Student: The target is a putative Se/S carrier protein-like domain-containing protein from Bacillota.

Target sequence: MEEYGLTTFKSTQFALQGESILKEEKIIFKTIPTPREVSQSCGLALLFGIDDIEEVKNLIEEKRLNIDGLYKYTKENHRAKAEKIL

Starting nanobody, numbered sequentially like the target: QVQLQESGGGLVQAGGSLRLSCAASGGTFPPSAMAWFRQAPGKAREFAAGINMRSGSTDYEDSVKGRFTISRDNAKNTMYLQMNSLKPEDTAVYYCAALLIPSGSTLSGEEQYDYWGKGTQVTVSS

Folding the sequences together gives this model.
């Protein structure tokens, strides 16, 4: 079972700003197409390690990230689930 | 985009040794884990050895324990596989794989690996 943090965005511009911030904070991430399990308007999402969720939450609270949602994203047996945190 | 370059494969007599290398380059972040998978003729690809690039923790398939040693050089983002006491059954294409984001899964889980090399042939003659 794989576990991740996932952020989604309202626009491509916010997603690109998010990439820059996570890189600056040295949070390892991968830019992916927004998973089907998450119904969002922007097609880009950032996937990162489960242990970084609290740090990412702090960045959101500090208004350094402009997200649409923050999720715990899990994958098992070719199935995925997204559980909304914010 | 991470690129993986394997080297060190070849032909060796049974009982001999080879050392494989895999260098990772081209990514924003160094890999969090790397592994060797192997595919013998007519068989499915299977895990051989893996290493957590941050902690140094290793895992091995039972058939290679005690004969193979995986190691890393984080300055070069490179992992190595020292293969001793080689057997004809070790004949396979050996693939380097790399994981970017820690997944919480064991090193042997093939599906978690994001990037794969083209493979290097190891042939062990009797």
């Amino acid at each position: 079972m794989e576990e991740y943090g996932l952020t989604t965005f309202k626009s491509t511009q916010f997603a690109l700003q998010g990439e820059s911030i996570l890189k600056e904070e040295k949070i390892i991430f991968k830019t992916i197409p927004t998973p089907r399990e998450v119904s969002q308007s922007c097609g880009l999402a950032l996937l990162f390690g489960i242990d970084d969720i609290e740090e990412v939450k702090n960045l959101i609270e500090e208004k350094r990230l402009n997200i649409d949602g923050l999720y715990k994203y899990t994958k098992e047996n070719h199935r995925a689930k997204a559980e909304k945190i914010l | 985009q991470v690129q993986l370059q394997e080297s060190g494969g070849g032909l060796v007599q049974a009982g001999g040794s080879l050392r494989l290398s895999c260098a990772a380059s081209g990514g924003t972040f160094p890999p969090s884990a790397m592994a060797w998978f192997r595919q013998a003729p007519g068989k499915a690809r299977e895990f051989a050895a893996g290493i957590n690039m941050r902690s140094g923790s290793t895992d091995y398939e039972d058939s290679v324990k005690g004969r193979f040693t995986i190691s890393r050089d984080n300055a070069k983002n490179t992992m190595y596989l020292q293969m001793n006491s080689l057997k004809p059954e070790d004949t396979a294409v050996y693939y380097c794989a790399a994981l970017l984001i820690p997944s919480g899964s064991t090193l042997s889980g093939e599906e978690q690996y994001d990037y794969w090399g083209k493979g290097t042939q190891v042939t062990v003659s009797s």

Tutor: Every structure and outcome here is a computer prediction, and nothing has been measured in a lab.

Student: What does I101->M/P102->Y in the binder's CDR3 do?

Tutor: Predicted binding is improved. M101 keeps isoleucine's contacts with target Y4, F29 and F48, and trades K30 and L47 for I28 and G49. Y102 meets target D51 and forms a backbone hydrogen bond with I50, which proline, lacking an amide hydrogen, could not donate. Elsewhere, binder N52 and R54 engage target D51 and D52, while binder D114 loses its salt bridge to K30. Neither edit can be credited alone, and both enter the parent sequence.

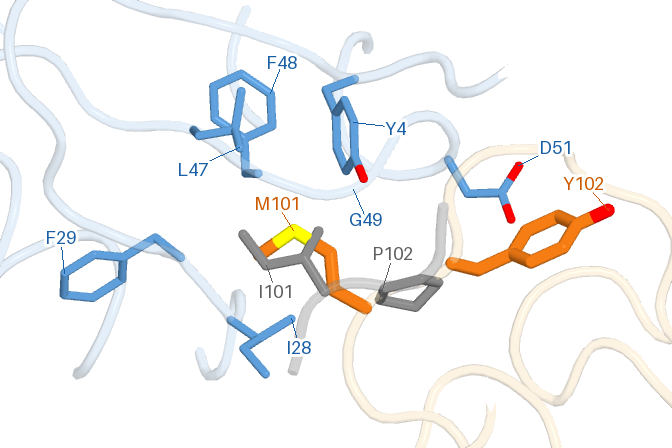
I101->M/P102->Y near target Y4, I28, F48 and D51, with old side chains gray, new ones orange and target residues blue. Each close-up shows one of several predicted models, with close polar atoms joined by dashes; only those that persist from model to model count as bonds in the text.

Student: How about S105->Q, further along CDR3?

Tutor: It gives a large predicted loss. Serine hydrogen-bonds to the backbone of target M1, whereas the glutamine variant has no reliable placement. The longer side chain may not fit the loop as it stands.

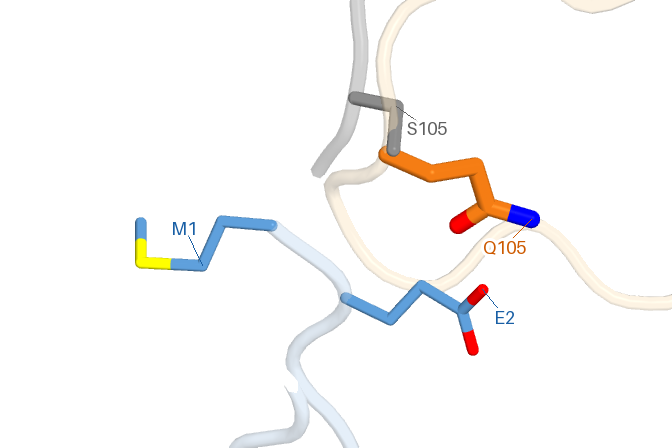
S105->Q beside target M1 and E2.

Student: And L100->D/M101->P?

Tutor: Predicted binding is sharply reduced, and the complex becomes uncertain. Both original residues touch target I28, and M101 also reaches the aromatic residues nearby. A charge and a rigid proline probably suit this greasy patch poorly.

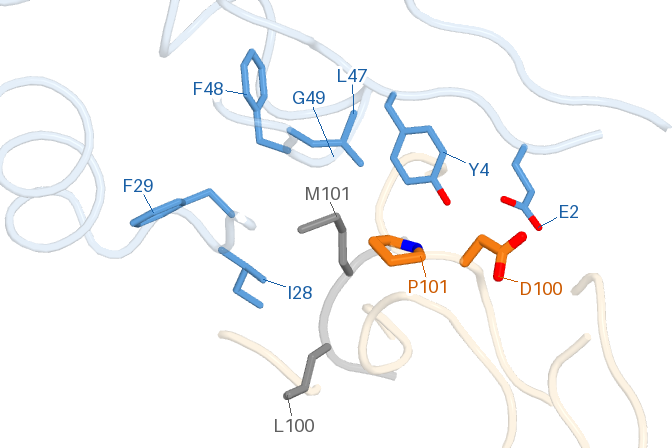
L100->D/M101->P near target Y4, I28, F29 and F48.

Student: What about S103->Y/S105->Y?

Tutor: The predicted loss is large, with no dependable binding geometry. S103 lies against target E2 and Y4 and makes a backbone hydrogen bond with E3, while S105 bonds to M1. Two bulky rings may crowd this edge.

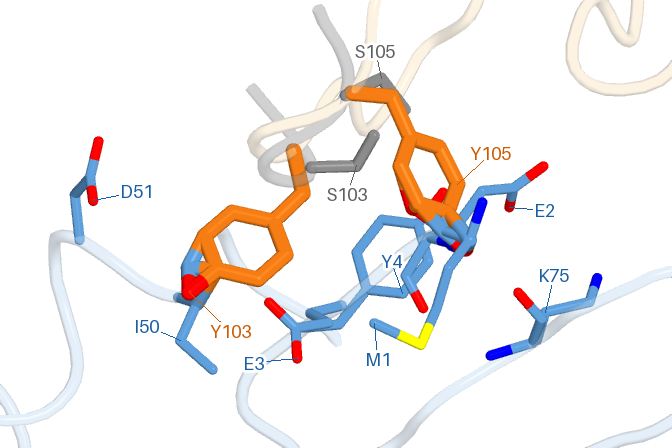
S103->Y/S105->Y near target M1, E2, E3 and Y4.

Student: What happens with T28->E in CDR1?

Tutor: That is a predicted gain, and it joins the parent sequence. Both side chains only graze target K23 and K26, so the contacts don't explain it, though attraction to those lysines is plausible.

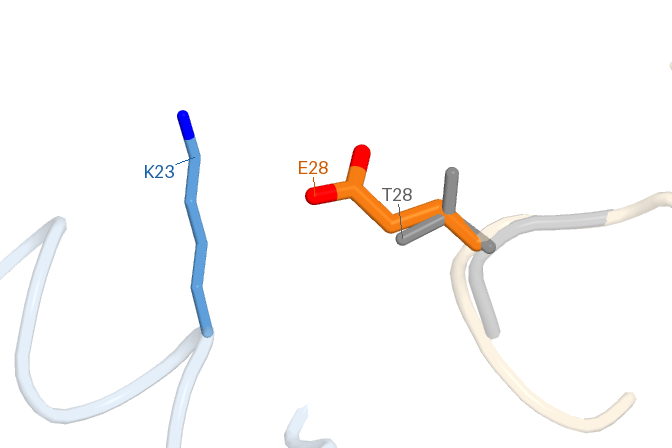
T28->E beside target K23.

Student: And S103->G?

Tutor: Predicted binding is reduced. Glycine keeps the backbone bond to target E3 but gives up serine's contacts with E2 and Y4, and binder F29 loses target K23. That lost packing may matter in this version of the loop.

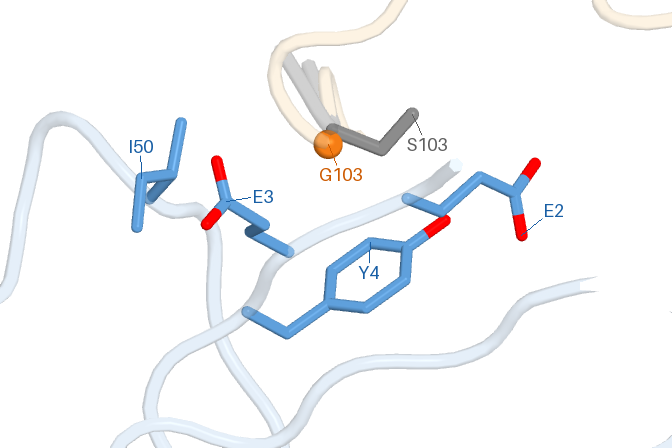
S103->G near target E2, E3, Y4 and I50.

Student: How does L100->M fare?

Tutor: It improves predicted binding and is carried forward. Both hydrophobic side chains rest against target I28, so the contacts offer no clear reason.

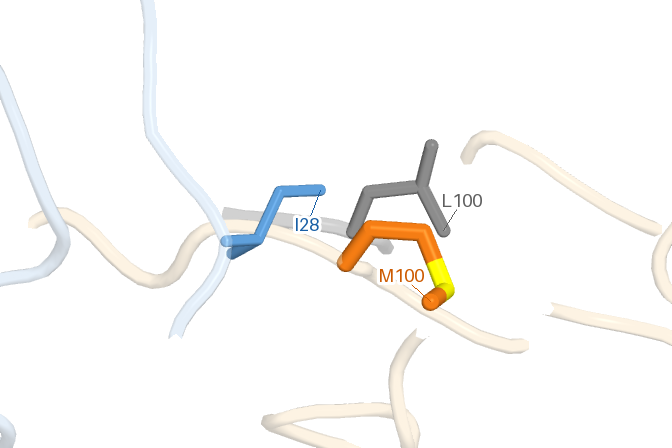
L100->M beside target I28.

Student: What about S103->G/S105->Q together?

Tutor: The pair brings a predicted gain, although each was a predicted loss alone. G103 retains the bond to target E3, and Q105 settles against E2, which serine by now only brushes. M101 picks up target L47 while Y102 loses D51. Glycine may let the loop accommodate glutamine, though the background has also changed since the single edits. Both enter the parent sequence.

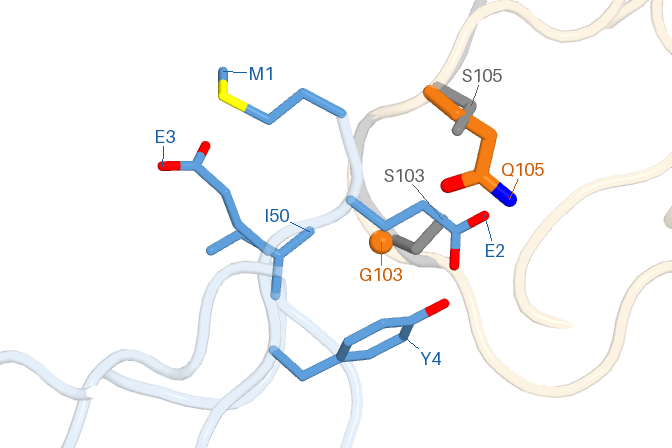
S103->G/S105->Q near target M1, E2, E3 and Y4.

Student: And P30->L in CDR1 with G103->R?

Tutor: Predicted binding is greatly reduced. L30 makes fuller contact with target K26, and R103 adds packing against Y4 and a salt bridge to E2. However, M100 loses target I28, Q105 loses E2, and the contacts of M101 and Y102 shift. The new interactions may come at the expense of existing ones, and either edit could be responsible.

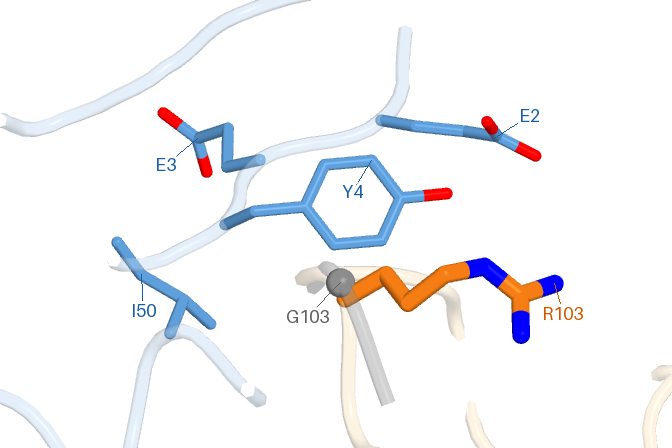
G103->R near target E2, E3, Y4 and I50.

Student: What does S32->R in CDR1 do?

Tutor: The result is a predicted loss. Serine hardly reaches target I28, while arginine forms a salt bridge with target D52. That looks favorable, so the contacts leave the outcome unexplained.

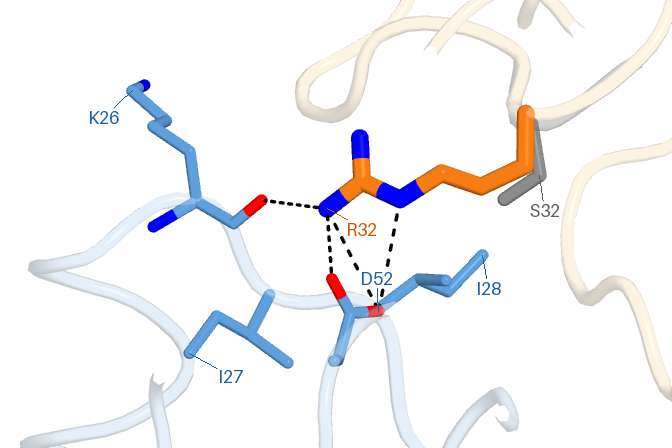
S32->R near target I28 and D52.

Student: And the reversal, E28->T?

Tutor: Predicted binding is essentially unchanged. Threonine sits closer against target K23, but the parent sequence keeps glutamate, whose earlier advantage seems to depend on context.

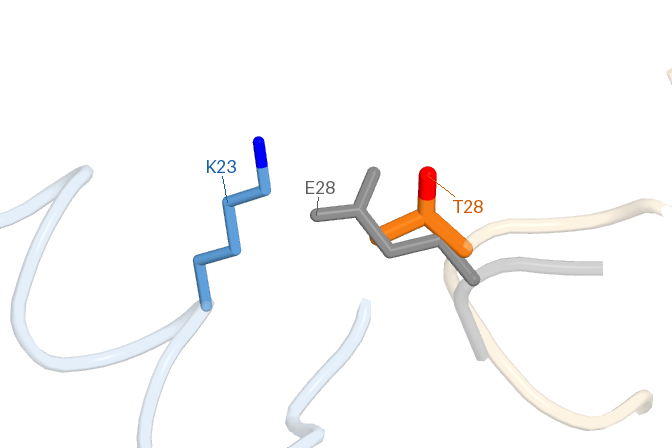
E28->T beside target K23.

Student: How about F29->Y in CDR1 with G104->L in CDR3?

Tutor: There is a large predicted loss, and the binder cannot be placed reliably. Its F29 ordinarily nestles among target K23, K26, I27, I28 and F29, while G104 skims I50. The added hydroxyl may fit badly, or leucine may hinder a turn that needs glycine.

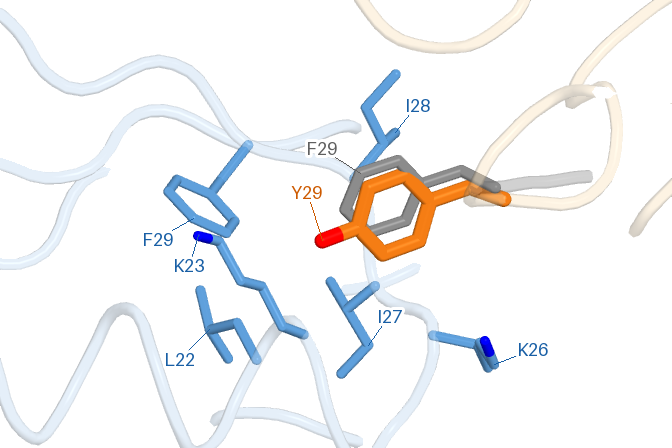
F29->Y, with the variant laid onto the earlier design's pose, near target K23, K26, I27 and I28.

Student: What about S32->R/N52->G/M100->L, spanning all three CDRs?

Tutor: Predicted binding is improved, and all three are kept. R32 again pairs with target D52, and G52 gives up asparagine's hydrogen bond to target D51. L100 still touches target I28, and binder E28 gains contact with target K23. Since arginine alone was a predicted loss, its companions seem to matter, perhaps by letting the loops adjust.

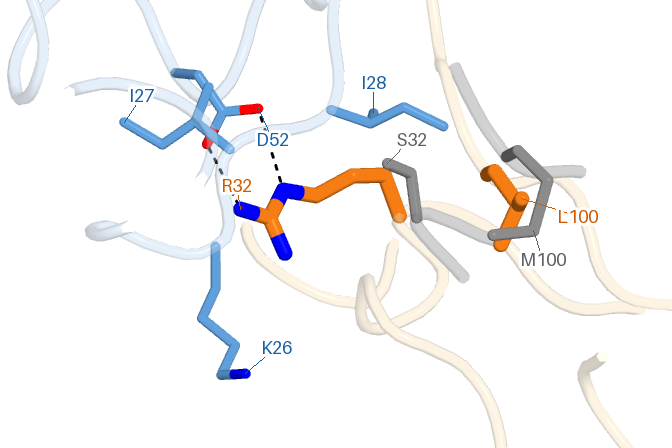
S32->R and M100->L near target K26, I27, I28 and D52.

Student: And R32->S/Q105->N?

Tutor: That variant shows a large predicted loss. Serine drops the salt bridge to target D52, the shorter asparagine scarcely reaches E2, and M101 loses target K30. The effects cannot be separated.

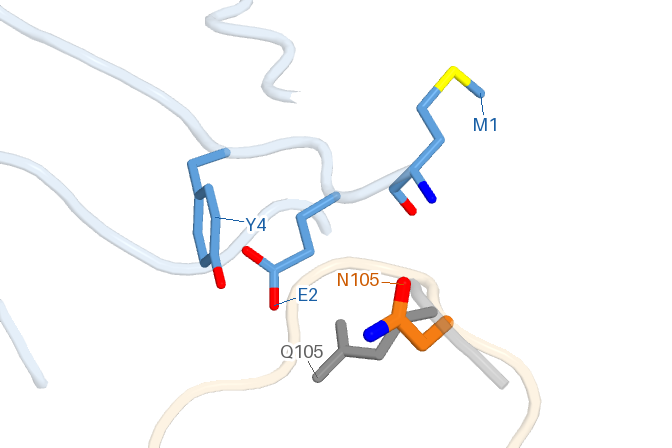
Q105->N near target M1, E2 and Y4.

Student: What does F29->L/G104->L do?

Tutor: Predicted binding is strongly reduced, with no trustworthy arrangement of the complex. The variant replaces the ring lying against target K23, K26, I27 and I28, and adds bulk where glycine brushes M1 and I50.

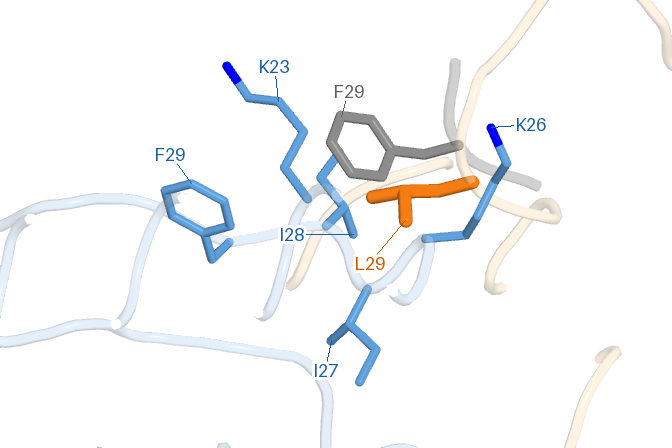
F29->L, with the variant laid onto the earlier design's pose, near target K23, K26, I27 and I28.

Student: And F29->L alone?

Tutor: It too is a large predicted loss. Leucine keeps target K26 and I28 but misses K23 and I27. Binder E28 and L100 also lose their contacts, although R32 gains target I28. Phenylalanine's broad ring probably fills this site and steadies nearby contacts.

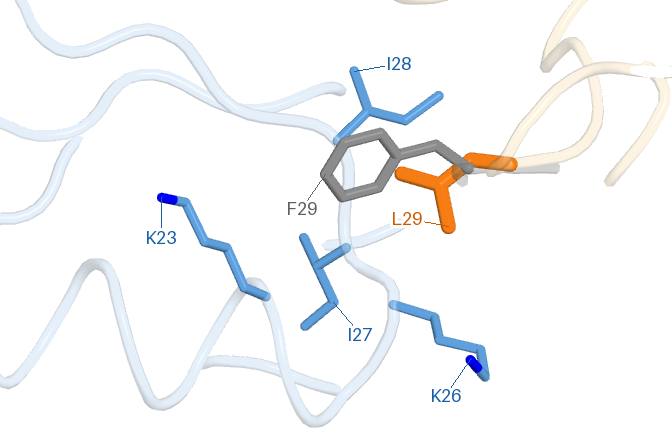
F29->L near target K23, K26, I27 and I28.

Student: How about S55->D in CDR2 with M101->V?

Tutor: Predicted binding is greatly reduced, and the geometry is uncertain. Aspartate may be repelled by target D51, which serine just grazes. Short, branched valine may also fail to span target Y4, I28, F29, K30 and F48 as methionine does.

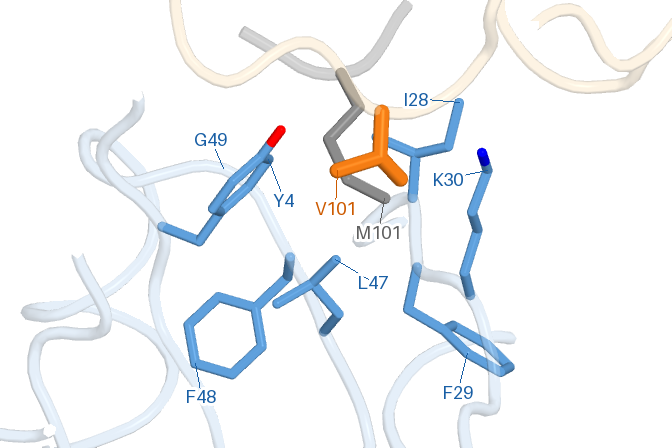
M101->V near target Y4, I28, F29, K30 and F48.

Student: Which design comes out best overall?

Tutor: It is the parent sequence carrying T28->E/S32->R/N52->G/I101->M/P102->Y/S103->G/S105->Q. Its interface is modelled confidently, with a large predicted gain over the start.

Final sequence: QVQLQESGGGLVQAGGSLRLSCAASGGEFPPRAMAWFRQAPGKAREFAAGIGMRSGSTDYEDSVKGRFTISRDNAKNTMYLQMNSLKPEDTAVYYCAALLMYGGQTLSGEEQYDYWGKGTQVTVSS

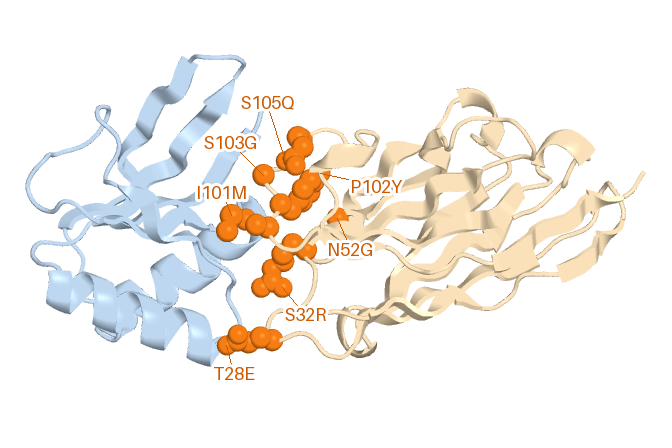
The whole final complex, with the target pale blue, the binder pale orange and side chains that differ from the start as orange spheres.

Student: So what does this target want from a binder?

Tutor: The predictions favor a hydrophobic center. That means phenylalanine at binder position 29 against target K23 and K26 to I28, leucine or methionine at 100 against I28, and methionine at 101 across Y4, I28, F29, K30 and F48.

Beside it, binder Y102 and G103 make backbone hydrogen bonds to target I50 and E3, and Q105 reaches E2. Binder R32 and R54 supply positive charge for the acidic patch of target D51, D52 and E55. Some choices are favored only in company: G103 with Q105, and R32 with G52 and L100. Position 28 accepts glutamate or threonine.

The clearest thing to avoid is shrinking binder F29 to leucine. Judging from combined edits only, the predictions also discourage aspartate at binder 55 or 100, proline or valine at 101, and bulky side chains at 103 and 104. An added salt bridge alone does not guarantee a predicted gain.